What Nitronate Monooxygenase Favors in a Minibinder

The target is nitronate monooxygenase from Alphaproteobacteria, possibly one domain of it: MPNAFTTLVGIEIPIVQAAMGGATSPQFAAAVSNAGGLGMLALGWSPPEAVRAEIRATKALTERPFGVNLVLTYPQEERLAICLEEGVPVISFFWGQAGPLMAEAPHRGGAKVLHTVGSAEQARISAEDGADAIVAQGWEAGGHVYGRVATMALVPAVVDQVAPVPVLAAGGIADGRGLGV

The starting binder is a 63-residue minibinder: MRLDLIAGDKNAVVEPLDDPEGRLRATITHPDGRRYELIASDLAEALRELAELDEEIEAAERS

Backbone model:
Amino acid sequence: MPNAFTTLVGIEIPIVQAAMGGATSPQFAAAVSNAGGLGMLALGWSPPEAVRAEIRATKALTERPFGVNLVLTYPQEERLAICLEEGVPVISFFWGQAGPLMAEAPHRGGAKVLHTVGSAEQARISAEDGADAIVAQGWEAGGHVYGRVATMALVPAVVDQVAPVPVLAAGGIADGRGLGV
Amino acid sequence: MRLDLIAGDKNAVVEPLDDPEGRLRATITHPDGRRYELIASDLAEALRELAELDEEIEAAERS
Repeated sequence: MPNAFTTLVGIEIPIVQAAMGGATSPQFAAAVSNAGGLGMLALGWSPPEAVRAEIRATKALTERPFGVNLVLTYPQEERLAICLEEGVPVISFFWGQAGPLMAEAPHRGGAKVLHTVGSAEQARISAEDGADAIVAQGWEAGGHVYGRVATMALVPAVVDQVAPVPVLAAGGIADGRGLGV
Repeated sequence: MRLDLIAGDKNAVVEPLDDPEGRLRATITHPDGRRYELIASDLAEALRELAELDEEIEAAERS
């Protein structure tokens, strides 16, 4: 089932582990990667010293690509540097603006960049800043709003703005507890 | 164990089926609210089947 995204990140099937909820582990990320998808570590809140340990633990369990997610609403320069030193092949940023230079450092380190955004305008800016793929995250029923537009309307608008950059969709959070964590 | 996944423009979940064989339930939820599900014996099968199902859903929408 190759497509533009699987070719971009070097995986076999177009399935990506979501980093929502903050509860990932080397075991889960490696299991997803070993099954041919893209495993993901959610390290945007981890102490920087733990970031290296988590990456190394994951590398001990899989030789396949996996990613690290960092939340851009927090300073992430130190965690990003560690990911690049350890050779993480995919950096996934949540929200915020990566800025013109944020994708440059991952690319120099050989990494691909995913960016989760909540509007077509944010997606356009992110693609211009060098994101290799966009994850569109819309507002979902359940009383929580993270994007400005529901996912069903958001995805076509994002595709139109960033083509031919691949677009994925991060759908709604199952209930309200997922939004606060 | 519950894994939340992204399958193209859809959400997917893999979780234990509460049965003696330890099988997994894999679910895709389309942005329009439609829900599709399958049963798998392990994670690798679940992910492969989800990817195939996602492709079938997309192909049907193009028809």

Every structure and every outcome described here is computed by a model, and no experiment has tested any of them.

What should we expect from D9N+L47F, which changes one residue in a binder loop and another on the binder's first helix? The variant scores above the starting design, so both substitutions are kept and it becomes the current lead. In the start, L47 rests against the target's V32 and A35. F47 keeps both and also reaches the target's I13, I15 and G37, probably because a larger nonpolar ring can cover more of this nonpolar patch. Residue 9 stays at the margin, grazing the target's A169 before and after. The two changes arrive together, so the credit cannot be divided between them.

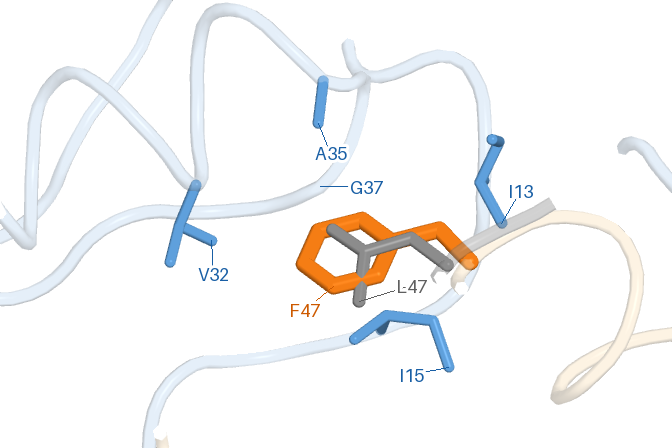
Close-up of L47F, with the old side chain in gray, the new one in orange and the target's I13, I15, V32, A35 and G37 in blue. Here and below, any dashes link polar atoms that lie close in one sampled model; the text follows the consensus of the predictions, so the two can differ.

Now take L5 on the binder's first strand, which sits on the target's I15 and Q17. What if it is trimmed while the helix gets its leucine back, as L5V+F47L? The modelled interaction gets weaker, and the current lead stays. V5 holds I15 and Q17 and even adds V16, but L47 is left with V32 alone, having given up I13, I15, A35 and G37. The smaller helix side chain may explain part of the loss, though the pair does not isolate it.

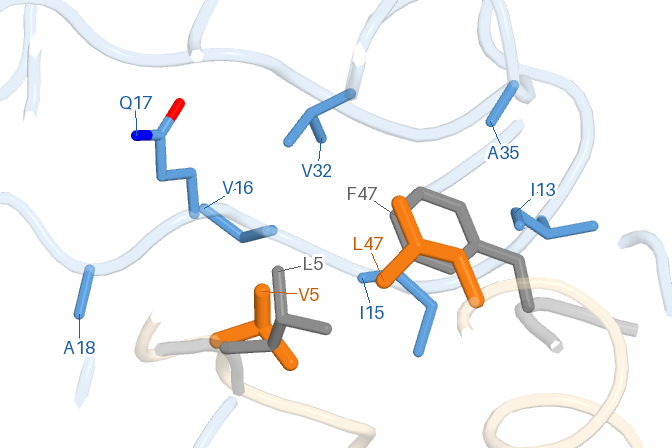
Close-up of F47L and L5V, with the target's I13, I15, V16, Q17, A18, V32 and A35.

Can a residue that never steadily touches the target still matter? Consider A12V, on the binder's second strand. This variant scores far below the current lead, which is unchanged. Neither A12 nor V12 makes a steady contact with the target. Elsewhere, L43 gains the target's V32, L50 gains I15, and E52 loses M1. Those shifts do not account for so large a drop, and the contacts leave it unexplained.

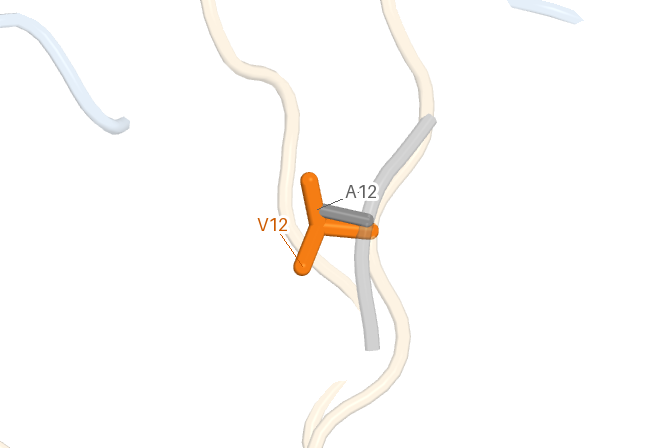
Close-up of A12V, where no target residue is close enough to be drawn.

What about A7S, a small polar side chain for a small nonpolar one on the first strand? It scores below the current lead and is set aside. A7 only skims the target's P14 and I15, while S7 skims N3 and P14 instead. Serine's polar hydroxyl may suit this largely nonpolar neighborhood less well. Away from the change, L3 also loses its contact with the target's V32, and E52 loses M1.

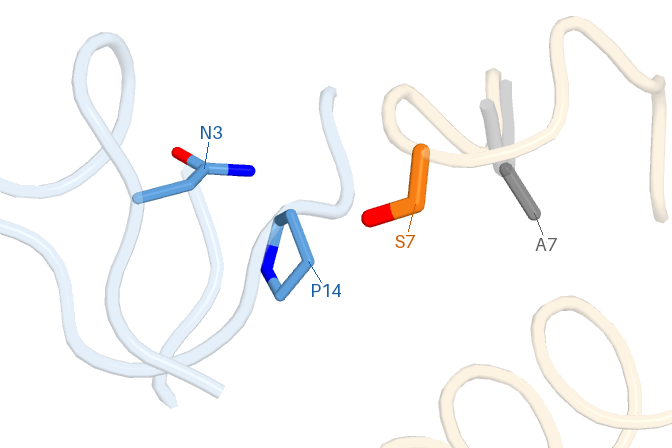
Close-up of A7S, with the old binder laid onto the new pose and the target's N3 and P14.

Suppose two asparagines are replaced at once, N9G in the loop and N11P on the second strand. Does N9G+N11P help? No: the modelled interaction gets weaker, and the lead keeps both asparagines. There is a gain, since the backbone of G9 forms a hydrogen bond with the target's G171. But N11 had used its side chain to hydrogen-bond to the backbone of that same G171, and P11 has no steady contact at all. Proline's side chain has no group that can form such a bond, which may be the cost here, though the two changes are not separated.

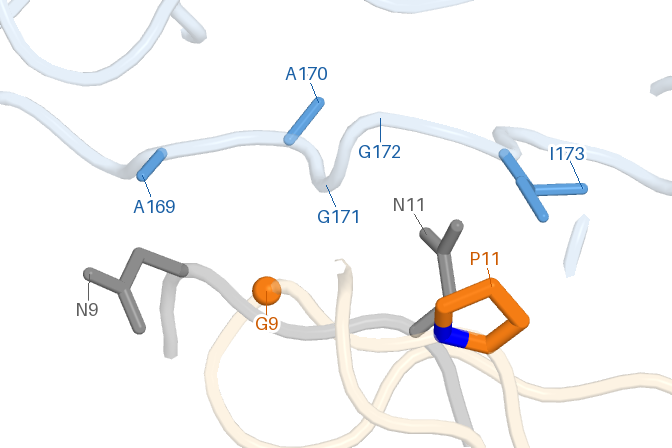
Close-up of N9G and N11P, with the target's A169, A170, G171, G172 and I173.

If a phenylalanine can sit on the helix, would an aromatic residue also work on the strand, as L5Y? This variant scores far below the current lead, which stays as it was. Y5 still touches the target's I15 but no longer Q17, and the whole predicted pose shifts. The backbone hydrogen bond between D4 and the target's A18 disappears, with R2's backbone bonding to A18 instead. A bulkier side chain carrying a polar hydroxyl probably does not fit where leucine did.

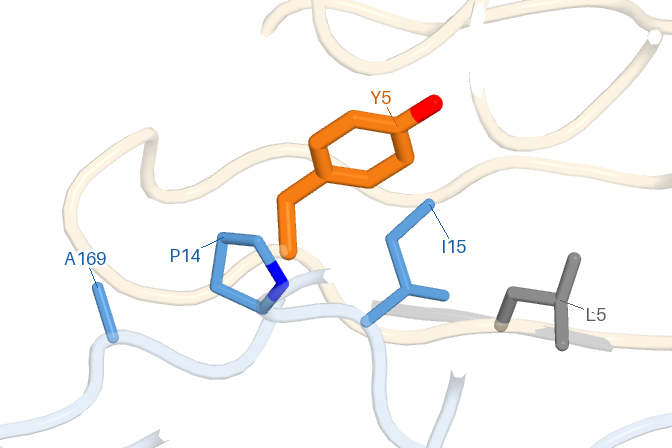
Close-up of L5Y, with the old binder laid onto the new pose and the target's P14, I15 and A169.

Back on the helix, L43 rests on the target's A31 and A35. Does enlarging it, as L43F, improve matters? It scores below the current lead, so L43 remains. F43 keeps both alanines and adds V32, which looks like progress. Around it, however, L3 loses V32, A44 loses A35 and E52 loses M1, even as I6 picks up A18 and L168. One reading is that the larger ring gains its own contact at its neighbors' expense.

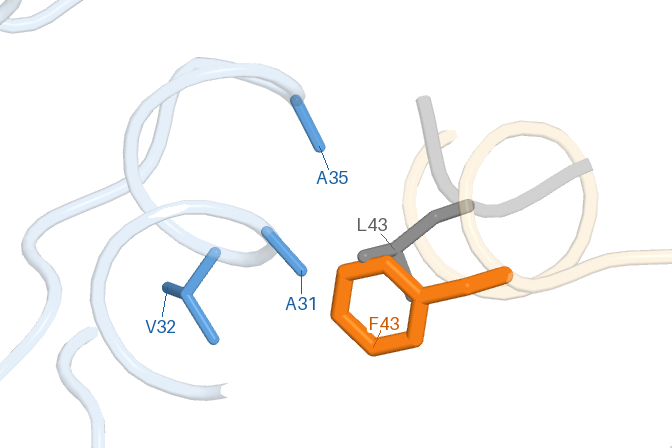
Close-up of L43F, with the target's A31, V32 and A35.

What becomes of the binder's first residue and its fifth when they change together, as M1V+L5H? The variant scores far below the current lead, and neither substitution is kept. M1 had been touching the target's F28, and L5 the target's I15 and Q17. With both replaced, the model finds no placement it can trust, so the new contacts cannot be read. Histidine is more polar than leucine, which may suit I15 poorly, but the share of each change is unknown.

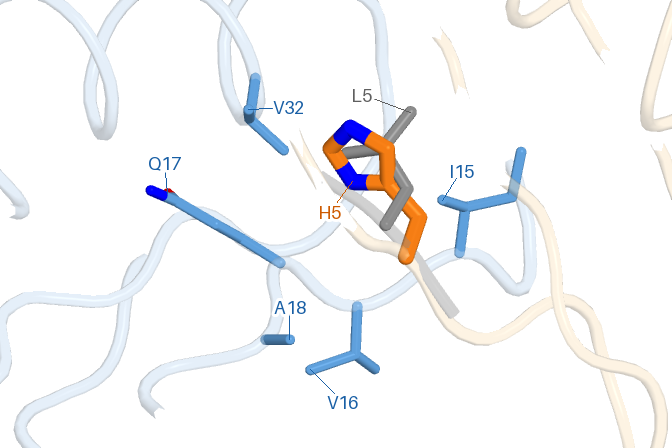
Close-up of L5H, with the target's I15, V16, Q17, A18 and V32.

Would less bulk serve better at these positions? Try L5A+L43I. The modelled interaction gets much weaker, and the lead is unchanged. A5 only brushes the target's I15, V16, Q17 and A18, while I43 holds A31 but drops A35. F47 also loses G37. Alanine is probably too small to cover what leucine covered, although I43 may contribute to the fall.

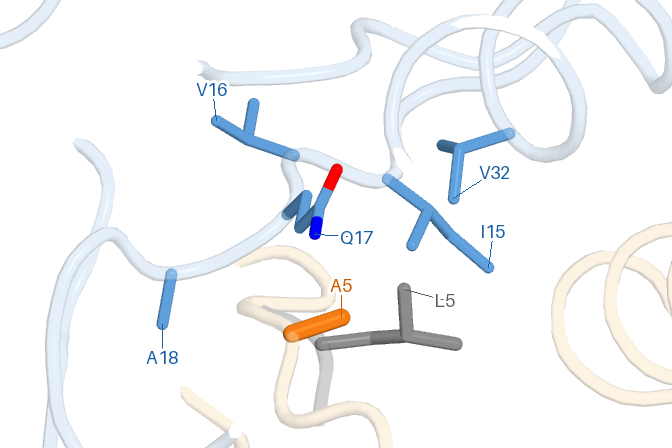
Close-up of L5A, with the target's I15, V16, Q17, A18 and V32.

Now A44Q, also on the helix: does a longer, polar side chain upset the contact with the target's A35? It scores level with the current lead, which is kept as it was. Q44 touches A35 just as A44 did, and no other contact changes. That preserved contact may be why the polar group is tolerated here.

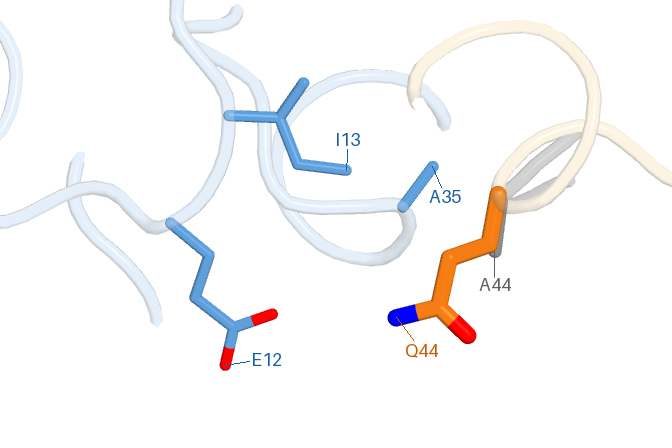
Close-up of A44Q, with the target's E12, I13 and A35.

How does this surface respond to charge, introduced at two places by M1R+L5D? The variant scores far below the current lead, and both substitutions are dropped. R1 loses the target's F28, D5 loses I15 and Q17, and the binder ends up in a different predicted pose. Charged side chains are likely to be poor partners for nonpolar residues such as F28 and I15. Which of the two does more harm cannot be told.

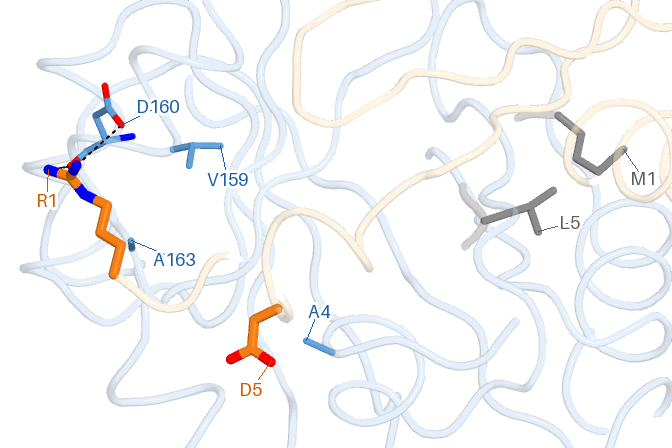
Close-up of L5D and M1R, with the old binder laid onto the new pose and the target's A4, V159, D160 and A163.

Leucine and isoleucine have the same number of atoms, so is L3I, on the first strand, a harmless swap? It scores far below the current lead, and L3 stays. L3 touches the target's F28 and V32, but I3 touches only V32, and A44 loses A35 as well. Isoleucine branches closer to the backbone, so it may not extend as far toward F28.

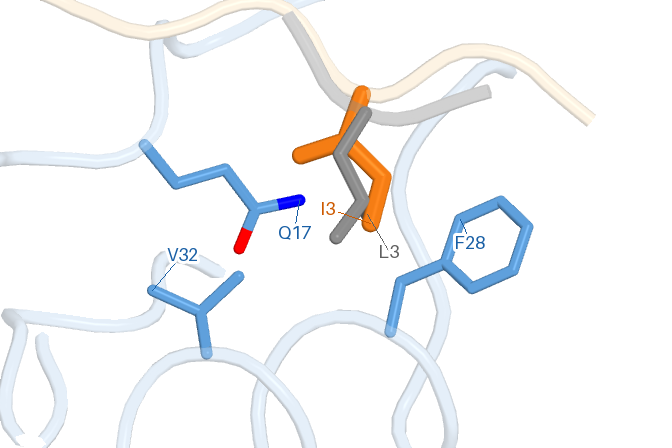
Close-up of L3I, with the target's Q17, F28 and V32.

What does removing a single carbon do in I6V, at the middle of that strand? The variant scores below the current lead and is not adopted. V6 keeps the backbone hydrogen bond with the target's V16 and the contact with A170, and L50 even gains I15. The listed contacts therefore do not explain the loss, though a smaller side chain may simply fill the space less well.

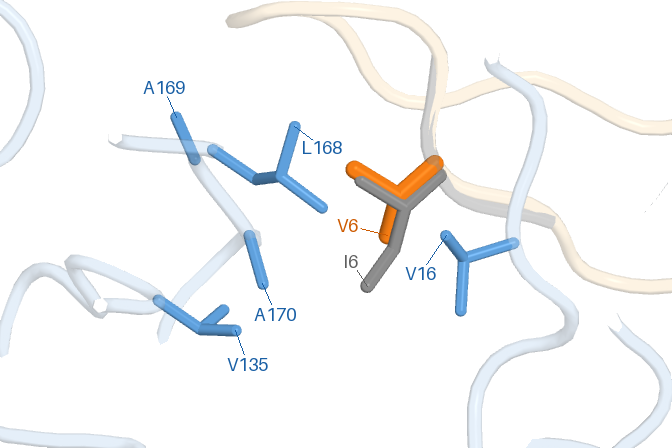
Close-up of I6V, with the target's V16, V135, L168, A169 and A170.

Glycine has no side chain, so does it cost anything to add the smallest one, as G8A, in the loop? The modelled interaction gets much weaker, and G8 is retained. Yet the backbone hydrogen bond with the target's A169 survives, and A8 adds another with P14. E52 loses M1, which hardly seems enough. The contacts do not show why, but even a methyl group may be unwelcome at this spot.

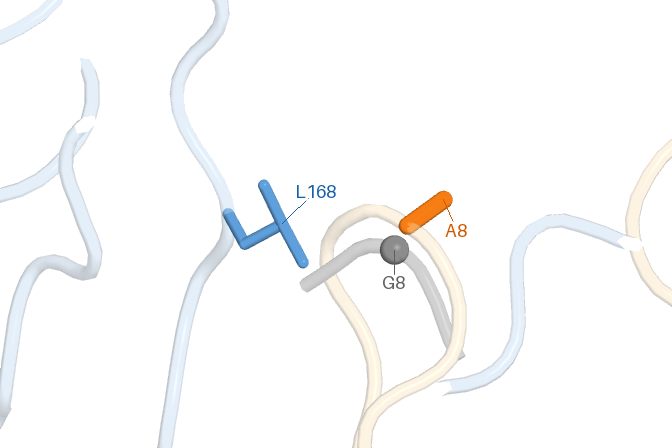
Close-up of G8A, with the target's L168.

And if a side chain is taken away instead, in R2K+I6G? This scores far below the current lead, so R2 and I6 remain. R2 had merely grazed the target's F28, and K2 has no steady contact. G6 loses both the backbone hydrogen bond with V16 and the contact with A170, and the predicted pose is a different one. Glycine offers no nonpolar side chain to hold this place, a likely factor, although R2K came along with it.

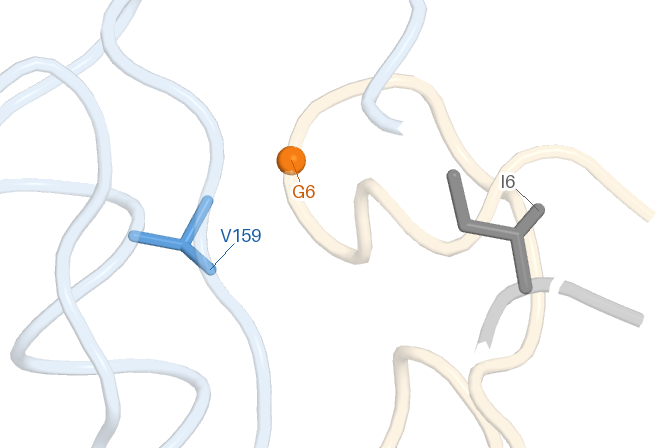
Close-up of I6G, with the old binder laid onto the new pose and the target's V159.

Return to position 7, where alanine skims the target's P14 and I15. What does a larger nonpolar side chain do there, as A7L? It scores above the current lead and replaces it, so L7 now joins N9 and F47. L7 makes firm contact with both P14 and I15, while I6 gains L168 and L50 gains I15. Extra nonpolar bulk probably suits this pair of residues, and since A7L is the only change, the gain belongs to it.

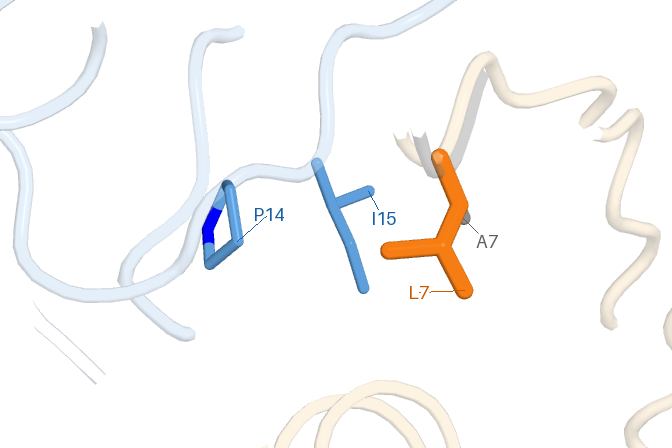
Close-up of A7L, with the target's P14 and I15.

With L7 in place, can the strand and helix leucines be exchanged, as L5I+L43Y? The variant scores far below the current lead, and both leucines stay. L5 had rested on the target's I15 and Q17, and L43 on A31 and A35, but the model no longer gives a placement that can be trusted. Isoleucine's different shape and tyrosine's size and polarity are both possible causes, and nothing here separates them.

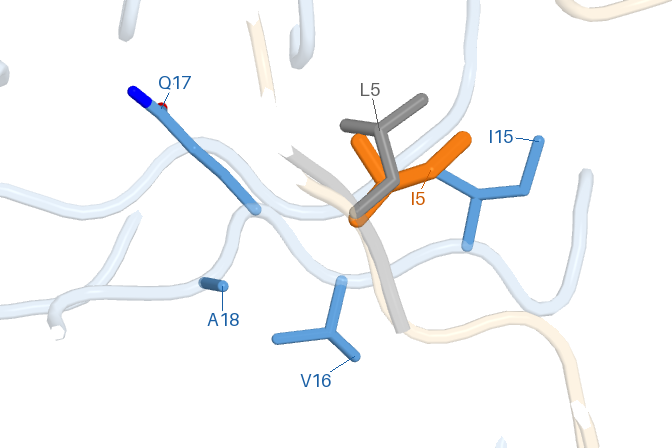
Close-up of L5I, with the target's I15, V16, Q17 and A18.

The best design overall is therefore the start plus D9N, L47F and A7L, and it scores far above the start in the predictions: MRLDLILGNKNAVVEPLDDPEGRLRATITHPDGRRYELIASDLAEAFRELAELDEEIEAAERS

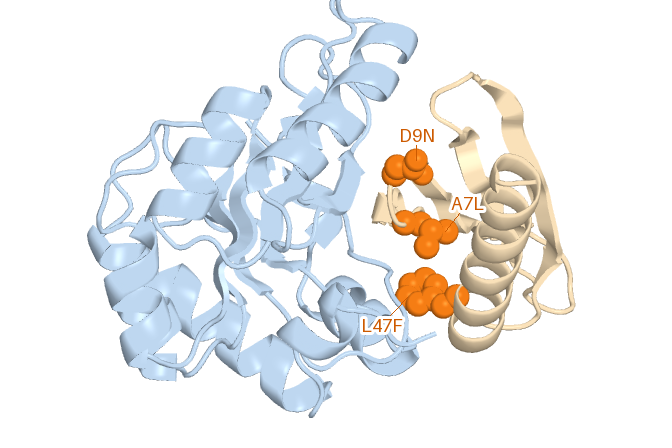
The whole final complex, with the target in pale blue, the binder in pale orange and the side chains that differ from the start as orange spheres.

So what does this target want from a binder? The predictions favor a mostly nonpolar face, built from the first strand and the first helix, with side chains of particular sizes. On the strand, L3 reaches the target's F28 and V32, and isoleucine does not replace it. L5 covers I15 and Q17. Valine, tyrosine, histidine, alanine, aspartate and isoleucine all score lower there, though only tyrosine was tried alone. I6 is favored over valine, and glycine fails there in a pair. Position 7 wants a large nonpolar side chain against P14 and I15: leucine scores above alanine, and serine below it.

On the helix, F47 spreads over I13, I15, V32, A35 and G37. Phenylalanine does better than leucine both times they are compared, but always with another change alongside. More bulk is not a general rule, since L43 beats phenylalanine next to A31 and A35. Position 44 is more forgiving, with alanine and glutamine about equal.

Some positions are best left alone. G8 loses heavily to alanine, and A12 to valine, without the contacts showing why. N11 is worth keeping for its side chain's hydrogen bond to the backbone of G171, and M1 for its contact with F28, though both were changed only in pairs. Above all, the predictions advise against charged or polar side chains where the strand meets I15, and against assuming that one nonpolar residue can stand in for another.